# Side-chain swaps in a minibinder against THEM4

The starting design was a 94-residue minibinder that laid the face of its β-sheet against a helix near the N-terminus of the acyl-coenzyme A thioesterase THEM4 from Rhodothermales.

Target: MAAPTDPEFLNALGRMADMGAKGLKLPPPVFHEMKAEPLDFQRGDANGLGASMKVRFPVLEQWQNPMGHMQGGAIAMAMDNVIGPLSYLAAPPSATTQMNLTYLAPITPEAEHIEIEARVTMLAGRSVVIDAELTLPDGTIAALARATSVIVRPKK

Starting binder: MEEYKIDVKLVRKNGRLRVVVEADKPVKVRVLGIAESEDGKKYWLAVEVGTPSYFYFVPLTEEQAKELKEALEKEGVEVETPDGEIYLIKAANN

In silico complex, binder last:
């Protein structure tokens, strides 16, 4: 018997399905190209504050720079592939206006995978702030990101 | 990236509801359960295709959703994959 799907994740899937019926595609194709593995999703409050998503990515050879470290651009793409889906599932549709990254430690193939956890940390008017943390299996925080998005006016 | 064509049939086998998933090419699938719209008026069968890959949402009629929900909460629902694998799923306990 397969493990039951978490009810909160089923709720998120319902929102994804409803968005797909409105012409949006989630997750984006690059999510698959990076071999992303969704691990967890938690709903926030009624407005999406505190919502979180955790995704695991393998460390793949094709994303390394000549020194054997995961390229900063690939790290950013992995971050966006957690932050983006979280924003769509937790908040009204928004457009990301800024994403800032801090690279704290090299990511090498010896890590085998990384995990990114993103959380909606602030809602201010139409602004949505999502913070994300990239960790290695040994617990090292290897990168941080903050994305700011502006909620697009809801359609009525 | 190529999308899969997924078809889903609900059948009864030996008194148990079974979801039969068919695909246009060999692929691993996982049936996750019933997804609902926020207003509770639309229902889909959520299917994960590839691991980890895409989520496919197969529309369900209200009657189909009711039948599946009842079975998921009670005896469970069998899933038959394109690869011929059969497994049981149930709703999570809350």
């Amino acid at each position: 018997m397969a493990a039951p799907t978490d009810p909160e994740f089923l709720n998120a899937l319902g929102r994804m399905a409803d968005m797909g019926a409105k012409g949006l595609k989630l997750p984006p194709p690059v999510f698959h190209e990076m071999k992303a593995e969704p691990l967890d999703f938690q709903r926030g409050d009624a407005n999406g504050l505190g919502a979180s998503m955790k995704v695991r990515f393998p460390v793949l050879e094709q994303w390394q720079n000549p020194m054997g470290h995961m390229q900063g651009g690939a790290i950013a793409m992995a971050m966006d592939n957690v932050i983006g889906p979280l924003s769509y599932l937790a908040a009204p549709p928004s457009a990301t206006t800024q994403m800032n990254l801090t690279y704290l430690a090299p990511i090498t193939p010896e890590a085998e995978h990384i995990e990114i956890e993103a959380r909606v940390t602030m809602l201010a008017g139409r602004s949505v702030v999502i913070d994300a943390e990239l960790t290695l299996p040994d617990g090292t925080i290897a990168a941080l990101a903050r994305a700011t998005s502006v909620i697009v006016r809801p359609k009525k | 990236m190529e999308e899969y064509k997924i078809d889903v049939k609900l059948v009864r086998k030996n008194g148990r509801l079974r979801v039969v998933v068919e695909a246009d090419k060999p692929v691993k699938v996982r049936v996750l359960g019933i997804a609902e719209s926020e207003d509770g008026k639309k229902y889909w069968l959520a299917v994960e295709v590839g691991t980890p890959s895409y989520f496919y949402f197969v529309p369900l009629t209200e009657e189909q959703a009711k039948e599946l929900k009842e079975a998921l909460e009670k005896e469970g629902v069998e899933v038959e994959t394109p690869d011929g694998e059969i497994y049981l799923i149930k709703a999570a306990n809350n």

All structures and changes in binding described here were predicted, not measured.

The binder's Leu32, Ala35, Phe55 and Phe57 gathered around the target's Leu13. Further along that helix, binder Trp44 lay against Ala17 and Asp18, and binder Lys42 formed a salt bridge with Asp18.

## Round 1: A35R, K42R, A46M, N94H

Together, these swaps seemed to diminish predicted affinity greatly, leaving no reliable pose. Binder Ala35 had sat against target Leu13, with Ala46 just grazing it, so longer side chains may have crowded the helix. Arginine at 42 retained the charge that had paired with target Asp18.

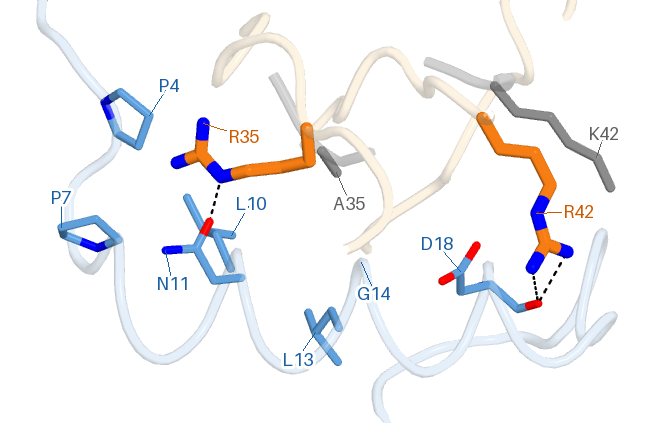
A35R and K42R near target Leu13, Gly14 and Asp18, with old side chains gray, new ones orange and target residues blue. In every panel, a dashed line is a polar contact in that particular model; the discussion ignores those that don't recur across predictions.

## Round 2: E36F, S53W

Versus the starting design, this pair was predicted to bind far better. Binder Ser53 had only brushed target His32, whereas Trp53 nestled among the target's Phe9, Pro27, Phe31, Pro38, Met53 and Leu89. Binder Phe36 made only glancing contact, so burial of the indole in this hydrophobic pocket was the likelier source of the gain. The variant became the current lead.

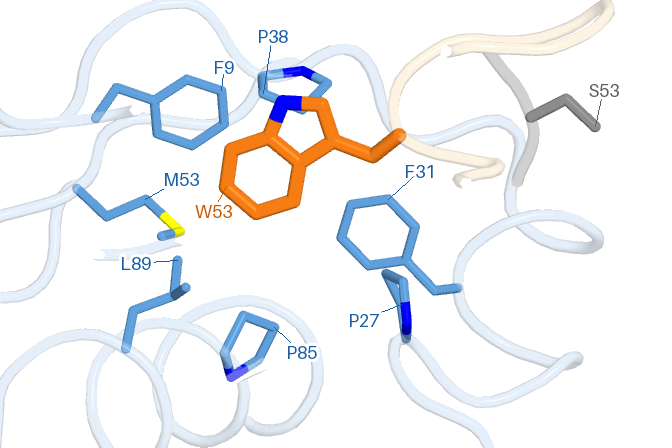
S53W among target Phe9, Pro27, Phe31, Pro38, Met53 and Leu89, with the old binder superposed on the new pose.

## Round 3: F36K, W53S, A91P

Computed affinity following these swaps turned out lower. Back at serine, binder position 53 traded the pocket for a backbone hydrogen bond to target His32, apparently poor compensation. The pose shifted and binder Ala92 left target Pro7, while Lys36 and Pro91 stayed marginal.

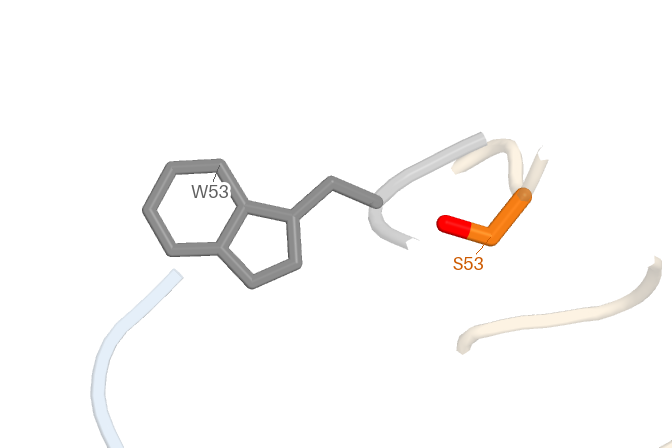
W53S, with the old binder superposed on the new pose and no target residue near enough to draw.

## Round 4: R30Q, A35M, E38Q

Modelled binding under these swaps was severely impaired, and no dependable pose emerged. Glutamine removed the charge with which binder Glu38 had paired with target Arg15, and methionine again added bulk at 35, beside target Leu13. Either could have been responsible.

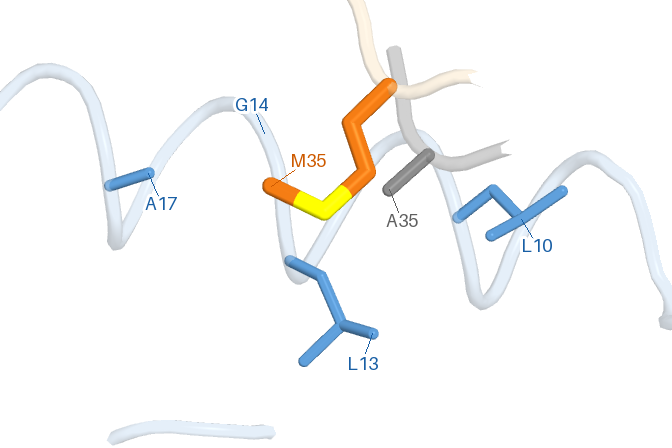
A35M beside target Leu10, Leu13, Gly14 and Ala17.

## Round 5: F55I, A91P

The predicted interaction lost much of its strength against the current lead, and the binder could not be placed with confidence. Its Phe55 had covered target Phe9, Leu13 and Met16, which a shorter, β-branched isoleucine might not span. Pro91 had been compatible with a pose in round 3, making F55I the stronger suspect.

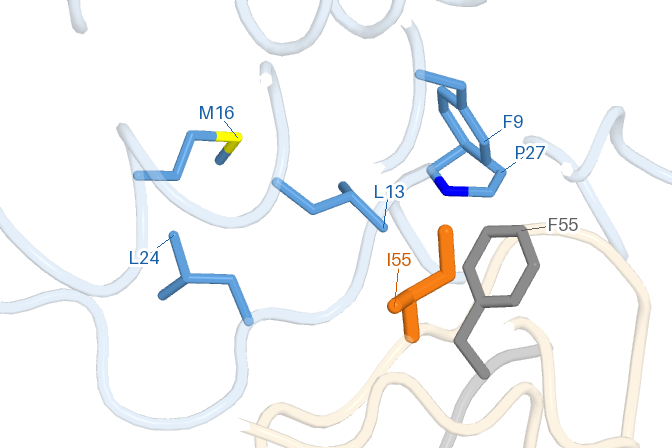
F55I near target Phe9, Leu13 and Met16.

## Round 6: L32V, I34Y

Upon these swaps, the complex was expected to form less readily. Binder Val32 reached target Phe9 but lost leucine's contact with Leu13 and the backbone hydrogen bond to Thr5. Binder Tyr34 merely skimmed target Leu10, as isoleucine had. Elsewhere, binder Arg30 met the target's N-terminus while Tyr87 and Leu88 let go of it.

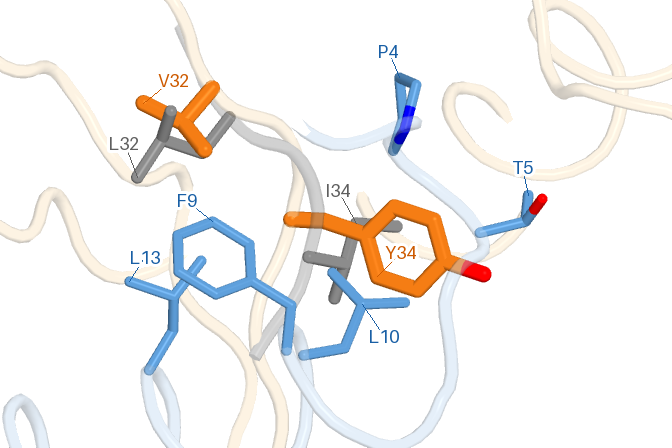
L32V and I34Y near target Thr5, Phe9, Leu10 and Leu13.

## Round 7: E38D, Y54R, N94Y

This trio seemed to enhance predicted affinity. Binder Asp38 kept the salt bridge to target Arg15 and added a hydrogen bond to Asn11, so the shorter acid may have fitted better. Binder Arg54 lay against target His32 as tyrosine had, Tyr94 found no steady partner, and Trp44 gained contact with target Gly14. All three swaps were carried forward.

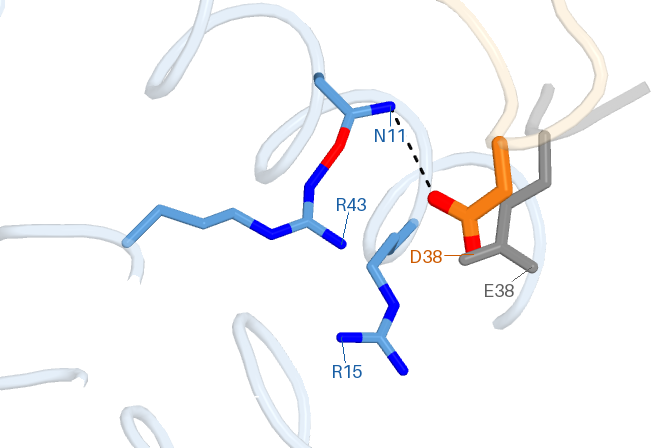
E38D with target Asn11, Arg15 and Arg43.

## Round 8: L32M, W44A, R54A

Versus the current lead, this variant was predicted to bind far worse, with no convincing pose. The alanines removed the binder's indole from over target Gly14, Ala17 and Asp18, and its arginine from beside His32. That lost surface was a plausible cause, though methionine also changed the side chain facing target Leu13.

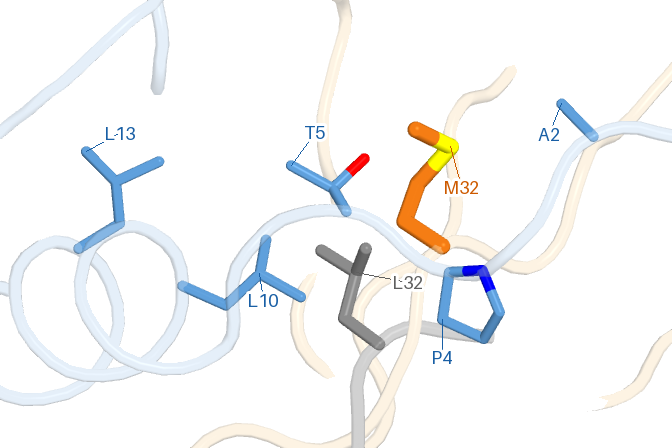
L32M near target Thr5, Leu10 and Leu13.

## Round 9: E2V, V29I

Computed affinity following this pair turned out lower. Neither binder position held a steady contact with the target before or after, so the contacts offered no explanation.

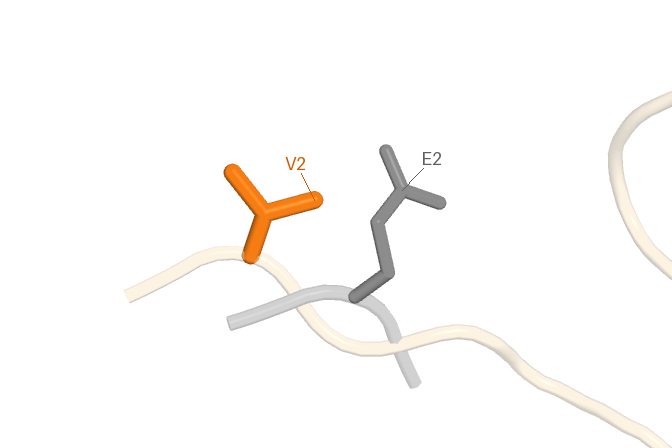
E2V, with no target residue within drawing range.

## Round 10: L32I, I34T, F55L, F57H

Modelled binding under these swaps was badly impaired, and the pose became uncertain. Binder Leu32, Phe55 and Phe57 had all pressed on target Leu13, and both rings on Met16. Reshaping that cluster while introducing a polar histidine probably spoiled the hydrophobic fit.

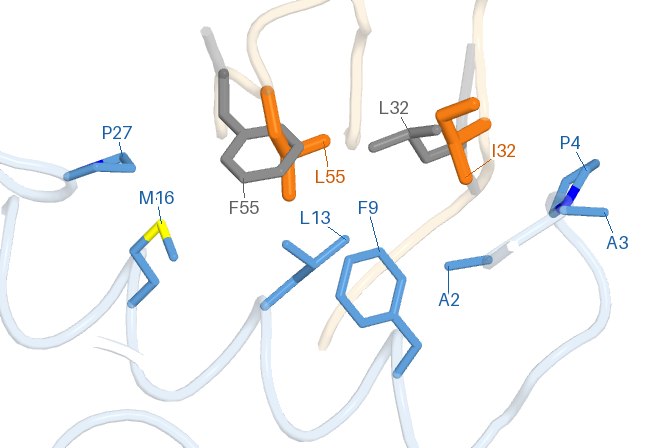
L32I and F55L near target Phe9, Leu13 and Met16, with the variant superposed on the earlier pose.

## Round 11: M1E, P52M, F57Y

This variant's predicted interaction fell far below the strength of the current lead. Binder Tyr57 kept target Leu13 and Ala17 but lost Met16. Binder Met52 settled against target Lys35 and Ala36, while its neighbour Trp53 lost Phe9, Met16 and Pro27. Either swap may have disturbed the tryptophan's seating; binder position 1 had scarcely been involved.

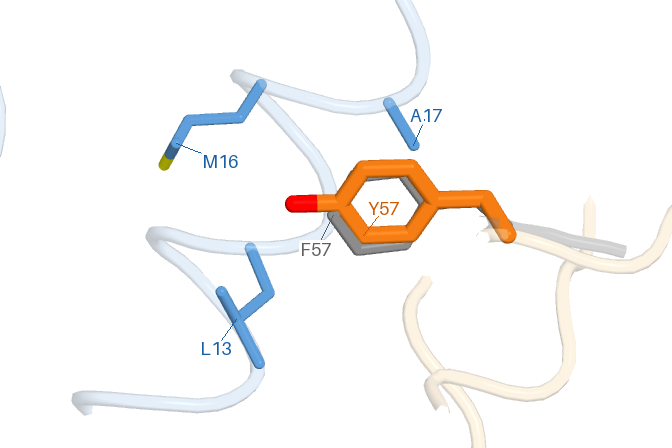
F57Y beside target Leu13, Met16 and Ala17.

## Round 12: W53F, F55A

Upon these swaps, the complex was expected to form much less readily, and no trustworthy pose remained. Both shrank binder side chains that had shared target Phe9 and Met16, presumably leaving the pocket underfilled and the helix exposed.

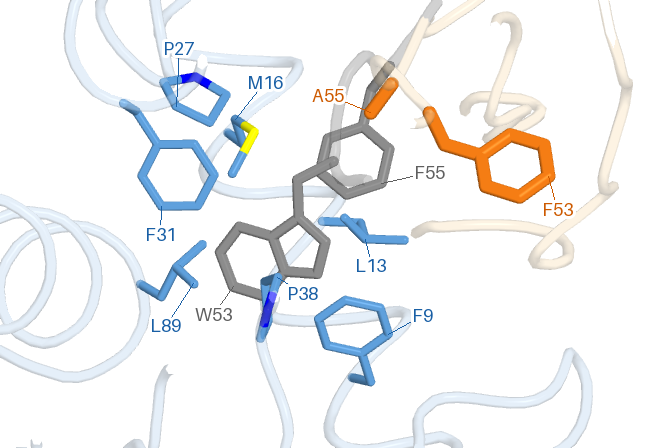
W53F and F55A near target Phe9, Leu13, Met16 and Phe31, with the variant superposed on the earlier pose.

## Round 13: L32V, I34F, F36N, W53Y

This set seemed to diminish predicted affinity sharply, and placement was again unreliable. Tyrosine offered the pocket a smaller, hydroxyl-bearing ring. Asparagine replaced binder Phe36, which in the current lead rested on target Leu10 and Asn11. With Val32 also present, the loss could not be assigned to one swap.

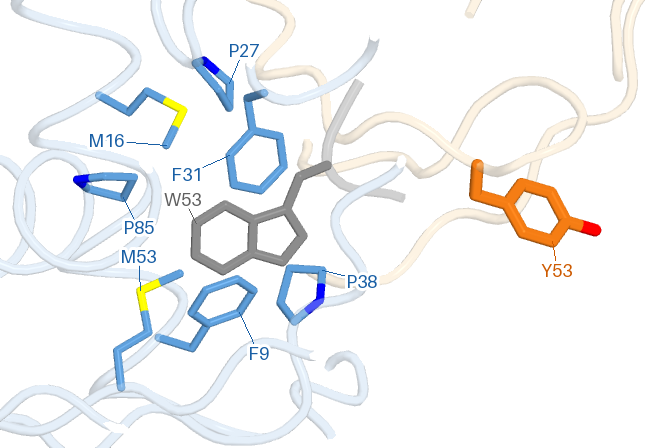
W53Y among target Phe9, Pro27, Phe31 and Pro38, with the variant superposed on the earlier pose.

## Round 14: L32E, D38H, W44V, A92H

Versus the current lead, this combination was predicted to bind far worse and gave no credible pose. It put a charge where the binder had met target Leu13, removed the acid paired with target Arg15, and shrank the cover over target Gly14 and Ala17. Each could have been costly.

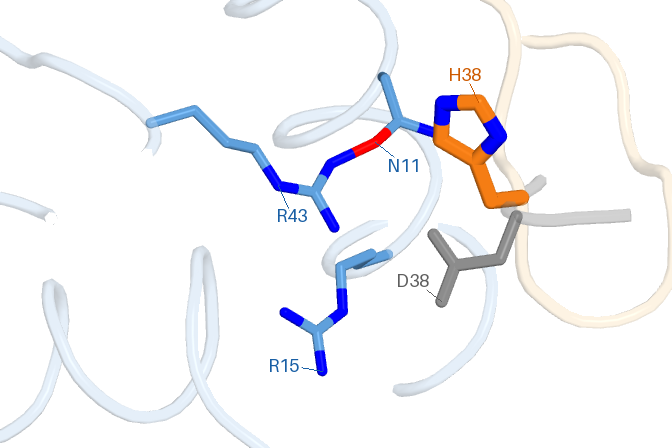
D38H near target Asn11 and Arg15, with the variant superposed on the earlier pose.

## Round 15: V11E, L32F, Y87E, Y94L

Computed affinity following these swaps turned out higher. Binder Phe32 spanned target Phe9 and Leu13 and made a backbone hydrogen bond to Thr5. Binder Leu94 lay against target Phe9, Pro38, Leu39 and Asp40, where tyrosine had found no hold, and binder Thr51 gained a hydrogen bond to target His32. Both new glutamates lacked steady target contacts, so fuller enclosure of Phe9 was the likely benefit. This became the current lead.

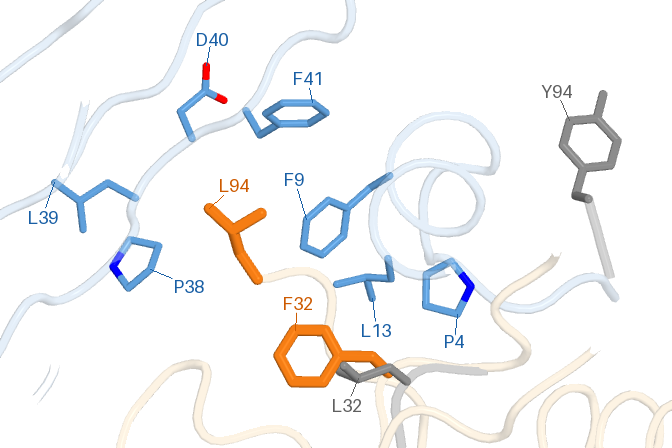
L32F and Y94L with target Phe9, Leu13, Pro38, Leu39 and Asp40.

## Round 16: F32M, I34L, E73L

Modelled binding under these swaps was heavily impaired. Binder Met32 kept target Thr5 and Leu13 but lost Phe9, while positions 34 and 73 remained peripheral. Binder Phe36 also lost target Leu10 and Asn11, including a backbone hydrogen bond, suggesting that the sheet's grip on the helix had loosened.

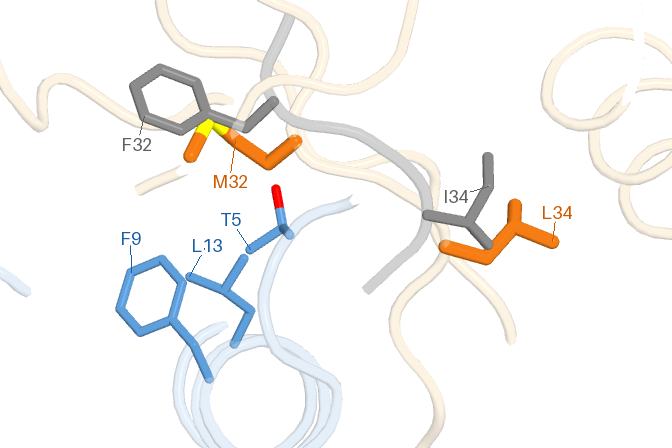
F32M and I34L near target Thr5, Phe9 and Leu13.

## The final design

The round 15 variant was the best overall, with a confidently modelled interface and far better predicted binding than the start. It carried V11E, L32F, E36F, E38D, S53W, Y54R, Y87E and N94L.

Final binder: MEEYKIDVKLERKNGRLRVVVEADKPVKVRVFGIAFSDDGKKYWLAVEVGTPWRFYFVPLTEEQAKELKEALEKEGVEVETPDGEIELIKAANL

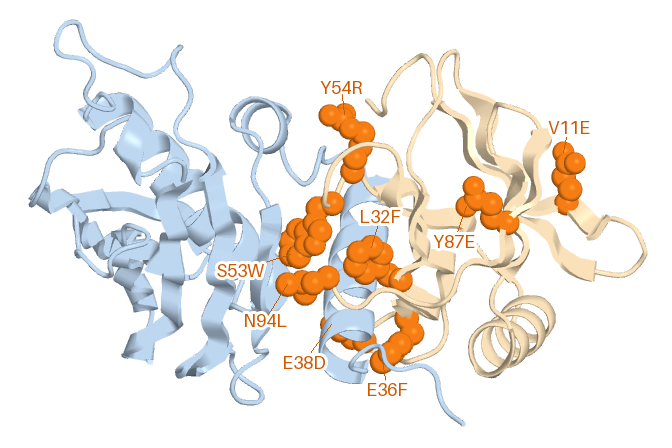
The final complex, with the target pale blue, the binder pale orange and side chains differing from the start as orange spheres.

## What this target wants

The predictions favored broad hydrophobic coverage: tryptophan at binder position 53 for the pocket around target Phe31, phenylalanines at 32, 55 and 57 around target Leu13, and leucine at 94 beside target Phe9. Along the helix, they favored a small residue at binder position 35, phenylalanine at 36 and tryptophan at 44.

Polar residues suited the rim. In the final model, binder Asp38 hydrogen-bonded to target Asn11, Lys42 paired with target Asp18, and Thr51 and Arg54 met target His32.

The predictions disfavored shrinking the aromatics, adding polarity around target Leu13, enlarging binder Ala35 or neutralizing the acid at binder position 38. Because the swaps always came in groups, each of these preferences remains an inference.